Designing a minibinder against an aminotransferase domain

An arginine on one of the target's strands places a positive charge beside a stretch of hydrophobic side chains, and a 63-residue minibinder lays its first helix across both. The target is an aminotransferase class I/classII large domain-containing protein from the Terrabacteria group. All structures and binding outcomes here are computed rather than measured.

Target sequence: MSNRCLPSFSERALWPVCDRATALVEKLWANAAHFRGEMQRLGFDTGRSQTPIVPVMLGEAGLAKQFGRELFEAGVFAMAIGFPTVSKGLARIRVMNTAAHSREDLERGLEAFAQVGRKLGVIV

Starting binder: SNEDAELLEVYMRAAEVIDDMIMNEGLDGEYSGEIEHNEDDGTYTIRIYLNGVFVYEEIVTPQ

Predicted complex (target, then binder):
């Protein structure tokens, strides 16, 4: 095995777009790292991840569903995942930031998470 | 641009697969992957490795 694409970047593709795809993937990881760091600073549990997807661990399926609904009402779409899709106690929000997200987009998402998190008692 | 968007879509599909394996199945280790463009039909093949050992393959048709 001589190639890797995830979670650290590695590309096996042999066509000319690889250099450009590499830059987009680097931006994707930078956005994910920034979002994850700020979420941790706010007090959220970001679980375990080896990809640009950032989990936000909430534990209870009902809480995750309500959190996702309130994020949506605040203009932020992020998928809530809970039992039976995952084991009981592992309910979470799955955040998939894109390479196209600006810093302002990320900051709007972070503020929504902070507001909902405080409202729902997930963080202080 | 269209090719960049296509490749990023395929990359994120590979990320979803790995995330599912880590979070839902609890498989421990270091994941990696590769993407191959199938020029004959415009699809992509993603291949996922756990600790360097092949574990999963999927053909992705981008939108």
């Amino acid at each position: 095995m001589s190639n890797r694409c995830l979670p650290s970047f590695s590309e096996r593709a042999l066509w000319p777009v690889c250099d450009r795809a590499t830059a987009l993937v680097e931006k994707l990881w930078a956005n994910a790292a920034h979002f994850r760091g700020e979420m941790q600073r706010l007090g959220f549990d970001t679980g375990r991840s080896q990809t640009p997807i950032v989990p936000v661990m909430l534990g209870e399926a009902g809480l995750a569903k309500q959190f996702g609904r309130e994020l949506f009402e605040a203009g932020v779409f992020a998928m809530a995942i809970g039992f039976p899709t995952v084991s009981k106690g592992l309910a979470r929000i799955r955040v998939m930031n894109t390479a196209a997200h600006s810093r302002e987009d990320l900051e709007r998402g972070l503020e929504a998470f902070a507001q909902v998190g405080r409202k729902l008692g997930v963080i202080v | 641009s269209n090719e960049d968007a296509e490749l990023l879509e395929v990359y994120m599909r590979a990320a979803e697969v790995i995330d599912d394996m880590i979070m839902n199945e609890g498989l421990d280790g270091e994941y990696s992957g590769e993407i191959e463009h199938n020029e004959d039909d415009g699809t992509y093949t993603i291949r996922i490795y756990l600790n360097g050992v092949f574990v999963y393959e999927e053909i992705v048709t981008p939108q």

Each round mutates the parent sequence, meaning the best binder so far, and is judged against it.

Round 1 puts L7->I in the binder's first helix: likely on par with the parent sequence, which stays. Leucine only grazes target W15 and V17. Isoleucine meets target A21, but the pose shifts and binder Y11 loses target L6 and F9, perhaps cancelling any gain.

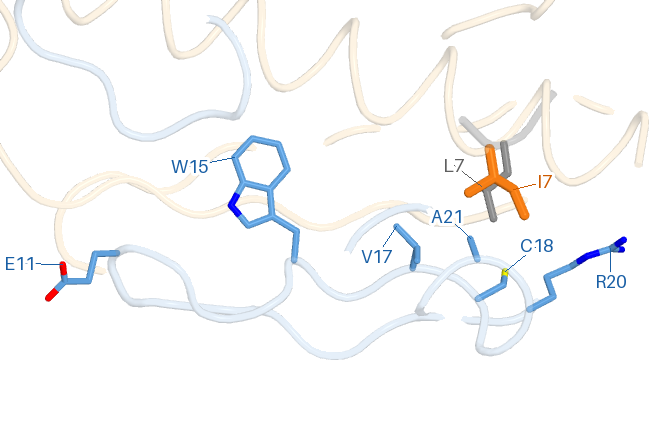
L7->I near target W15, V17 and A21, with the old side chain gray, the new one orange and target residues blue. Only one of the repeated predictions is pictured each time, with dashes for its possible hydrogen bonds; the text follows the consensus of the predictions, so the two can differ.

In round 2, per the model, A15->E with G33->L probably impairs recognition severely. Binder A15 rests against target T51, while strand residue G33 brushes target S10. The variant has no reliable pose. Glutamate may not fit the alanine's space, but either mutation could be responsible.

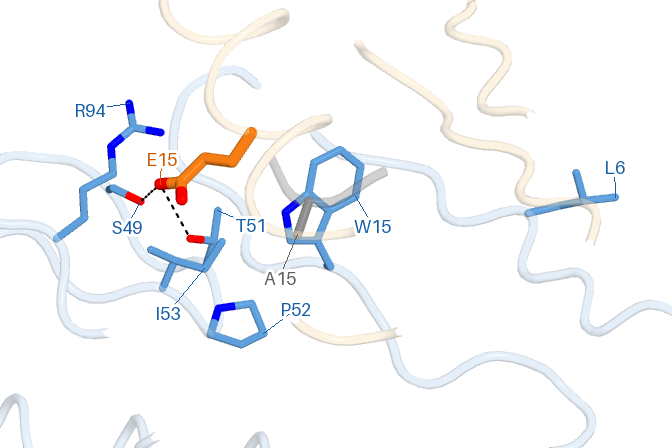
A15->E with target T51, P52 and I53.

Of the parent sequence and round 3's D19->L variant, the better predicted binder is the parent, by far. Binder D19 touches target I53 and forms a salt bridge with the strand arginine, target R94. Leucine cannot pair with that charge, which may be why no dependable pose emerges.

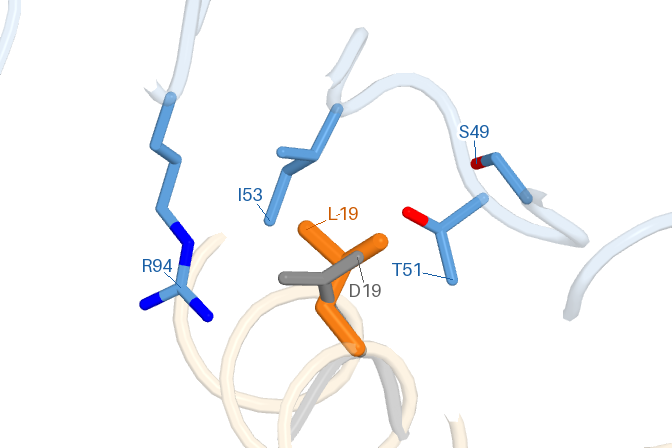
D19->L, laid onto the earlier design's pose, with target I53 and R94.

Round 4 puts E3->K in the binder: likely level with the parent sequence, which stays. Neither side chain holds a steady target contact, so reversing the charge here seems to matter little.

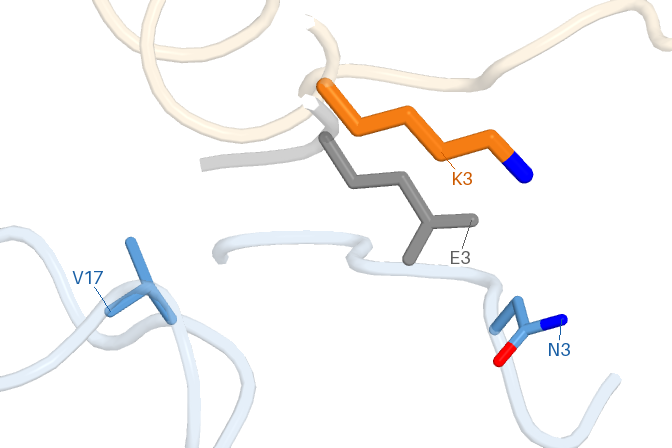
E3->K with target N3 and V17.

In round 5, the model suggests that I18->Q impairs recognition. Both side chains contact target T51, but glutamine brings a polar amide to a spot that may prefer hydrocarbon. Binder Y31 also loses its backbone hydrogen bond to target Q50, although binder E16 gains a salt bridge with target R94.

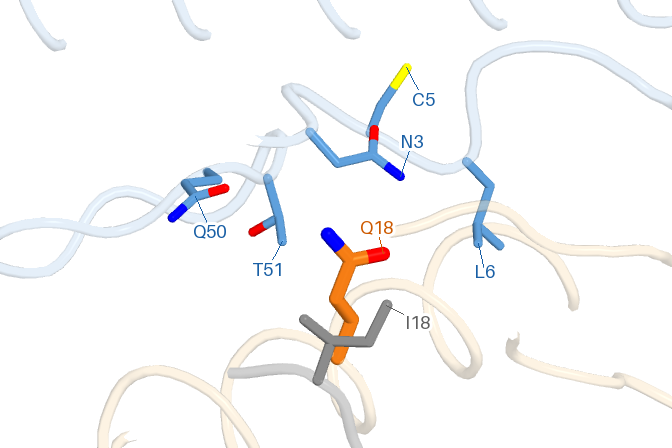
I18->Q with target Q50 and T51.

Between the parent sequence and round 6's variant, Y11->E with A14->L, the prediction favors the parent. Binder Y11 nestles among target C5, L6, F9, V25 and L28 and hydrogen-bonds to W29. Glutamate keeps only V25 and the hydrogen bond, and the pose shifts. Position 14 has no steady contact either way, so losing the ring is the likelier cause.

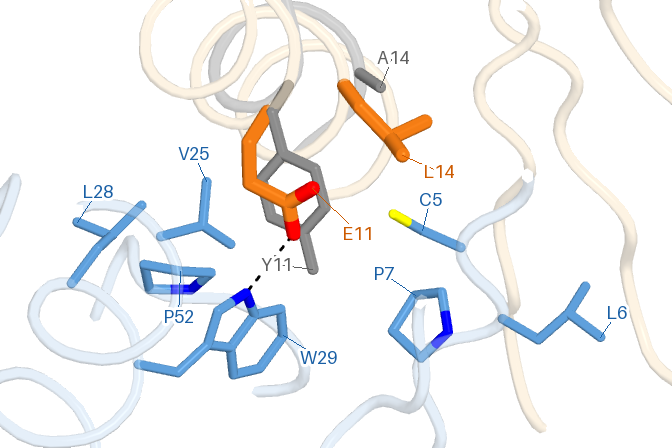
Y11->E and A14->L with target V25, L28 and W29.

Round 7 puts Y31->M in the binder's first strand: likely comparable to the parent sequence, which stays. The hydrogen bond to target Q50 comes from the backbone and survives the swap. Methionine also leans on Q50, without evident benefit.

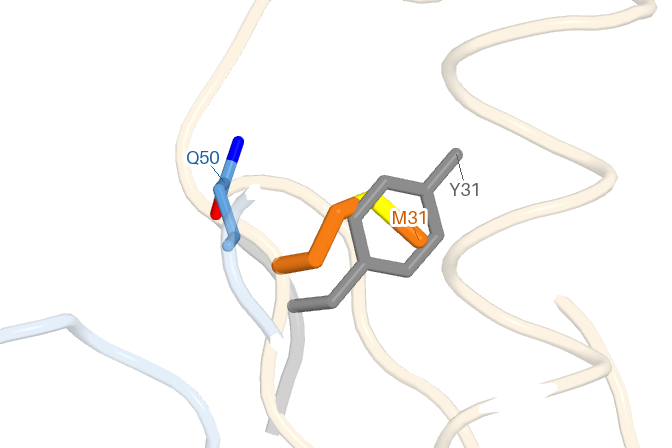
Y31->M with target Q50.

In round 8, per the model, M23->F with G33->P probably leaves recognition intact, and the parent sequence stays. At binder position 23, phenylalanine keeps target M57 and R92 and trades R48 for P55. Proline reaches target W15 and P16, but binder N24 loses its hydrogen bond to target R92. Gains and losses may balance.

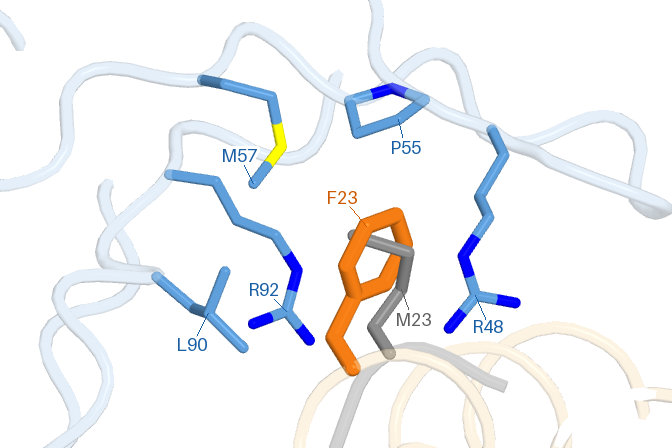
M23->F with target R48, P55, M57 and R92.

Of the parent sequence and round 9's variant, D4->E with L8->M, the better predicted binder is the variant, which becomes the parent. Binder E4 gives up aspartate's salt bridge with target R20 but touches both R20 and L24. Where L8 has no steady contact, flexible M8 reaches target L24, V25 and L28. Covering this hydrophobic patch plausibly helps, though neither mutation is tested alone.

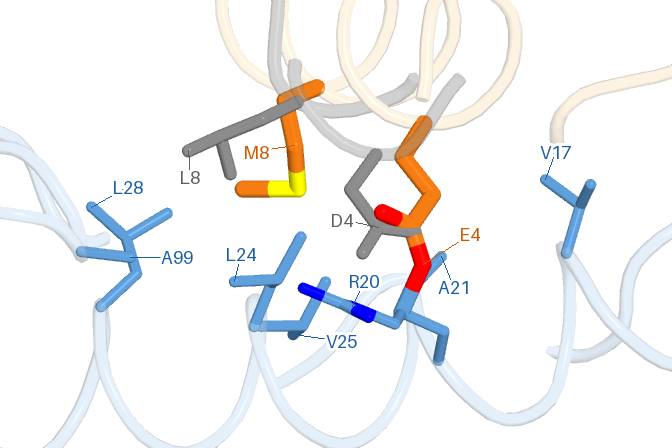
D4->E and L8->M with target R20, L24, V25 and L28.

Round 10 puts L7->V and I35->M in the binder: likely on par with the parent sequence, which stays. Valine keeps leucine's current contact with target A21 and adds V17, while strand position 35 exchanges target L6 for W15. These modest hydrophobic swaps seem to offer no net gain.

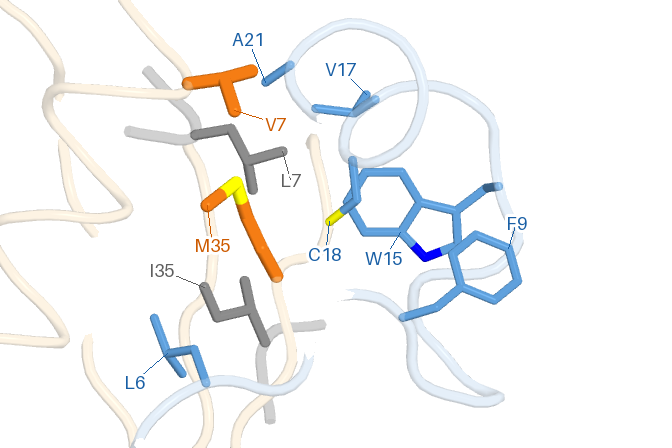
L7->V and I35->M with target L6, W15, V17 and A21.

In round 11, per the model, M8->Q with D20->E probably weakens recognition. Glutamine retains target L24 and L28, touches T98 and hydrogen-bonds to the A99 backbone, but loses V25 as the pose shifts. Binder position 20 keeps its salt bridge to target R94, so suspicion falls more on the polar residue in the hydrophobic patch.

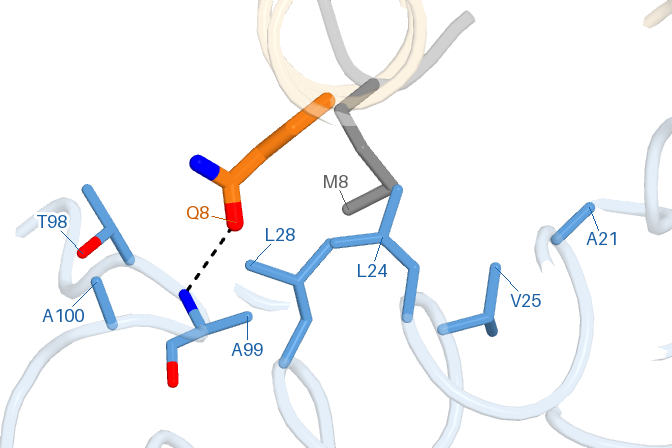
M8->Q with target L24, V25, L28 and A99.

Between the parent sequence and round 12's L7->F variant, the prediction favors the variant, which is carried forward. Leucine contacts only target A21, whereas phenylalanine spans C5, W15 and A21. The broad ring apparently fills space that leucine, isoleucine and valine cannot.

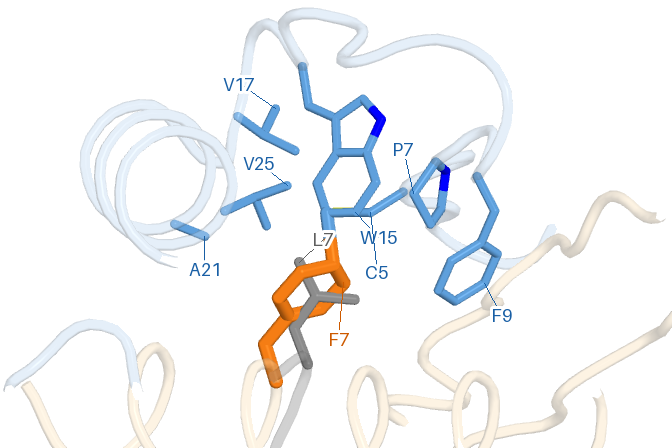
L7->F with target C5, W15 and A21.

Round 13 puts A14->L and E30->K in the binder: likely a better binder than the parent sequence, which it replaces. Leucine, like alanine, touches target F9. In the binder's loop, E30 only skims target S10 and Q50, while K30 forms a salt bridge with target E11. That charge pairing is a plausible gain, but the larger leucine may contribute too.

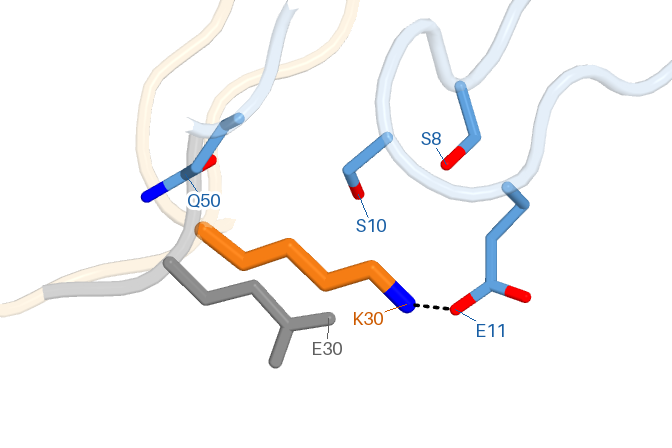
E30->K with target S10, E11 and Q50.

In round 14, per the model, I18->Q probably impairs recognition greatly. Both side chains touch target F9 and T51, and binder M23 moves from target I81 and V86 toward R48, P55 and M57. The contacts don't explain so large a drop, but a polar amide may sit poorly against F9's ring.

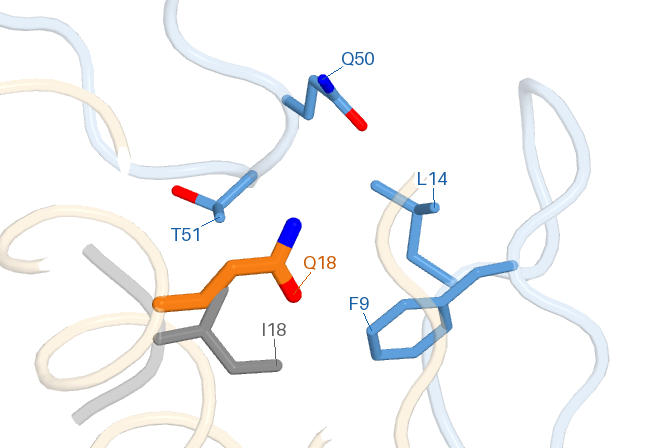
I18->Q with target F9 and T51.

Of the parent sequence and round 15's variant, Y11->F with D20->N, the better predicted binder is the parent. Phenylalanine trades target F9 for W15 and, lacking a hydroxyl, loses the hydrogen bond to W29. Asparagine reduces the salt bridge with target R94 to a neutral hydrogen bond. Either loss could matter.

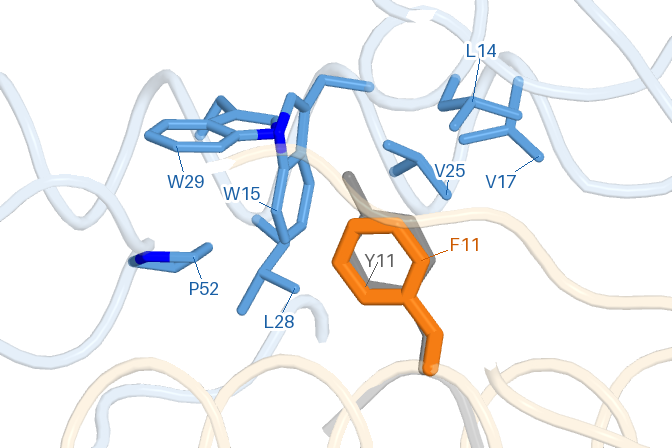
Y11->F with target W15, V25, L28 and W29.

Round 16 puts D19->N and D20->G in the binder: likely a far poorer binder than the parent sequence. Asparagine still touches target I53, glycine makes no steady contact, and the pose shifts. Both aspartate salt bridges to target R94 vanish, the likeliest cause, although glycine may also loosen the helix.

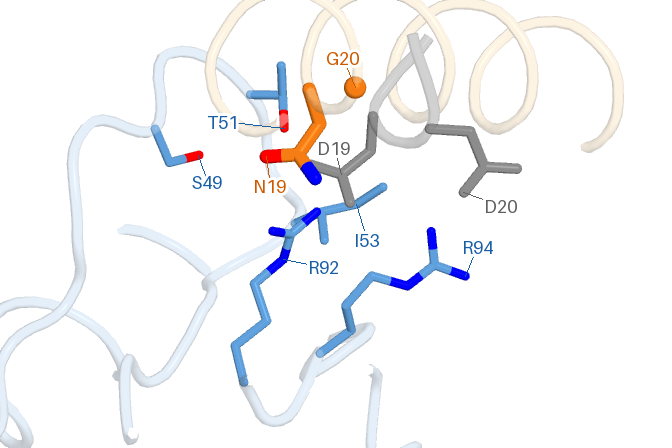
D19->N and D20->G with target I53 and R94.

In round 17, per the model, I18->F with M23->L probably damages recognition badly. Phenylalanine keeps target T51 but loses F9, and leucine exchanges target I81 and V86 for R48 and P55. Binder D19 loses its salt bridge to target R94, and binder G29 and Y31 lose their backbone hydrogen bonds to target Q50. The ring may be too bulky, but the two mutations cannot be separated.

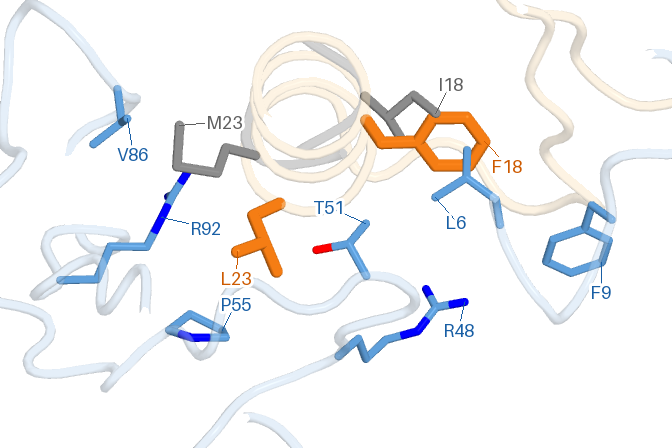
I18->F and M23->L with target F9, T51, V86 and R92.

The best design overall comes from round 13 and carries D4->E, L7->F, L8->M, A14->L and E30->K. It is predicted to bind far better than the starting binder, with a confidently modelled interface.

Final binder: SNEEAEFMEVYMRLAEVIDDMIMNEGLDGKYSGEIEHNEDDGTYTIRIYLNGVFVYEEIVTPQ

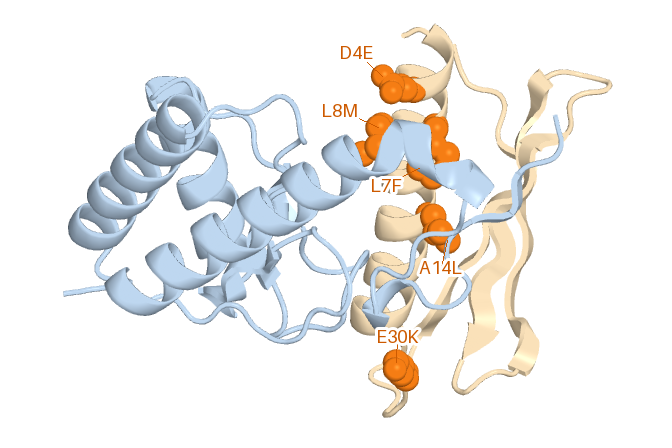
The whole final complex, with the target pale blue, the binder pale orange and side chains that differ from the start as orange spheres.

For this target, the predictions favor a helix with a hydrophobic face followed by an acidic patch. On the binder, that means phenylalanine at 7 near target C5 and A21, methionine at 8 across target L24, V25 and L28, and tyrosine at 11, offering both a ring and a hydrogen bond to target W29. Isoleucine suits 18, against target F9 and T51, and aspartates at 19 and 20 pair with target R94. Beyond the helix, the favored design has lysine at 30 facing target E11 and backbone hydrogen bonds from 29 and 31 to target Q50.

The clearest things to avoid are leucine in place of the acid at 19 and glutamine at 18. With less certainty, since these mutations come in pairs, the predictions also disfavor a polar residue at 8, replacing the tyrosine at 11, glutamate at 15, a ring at 18 and loss of the charge at 20.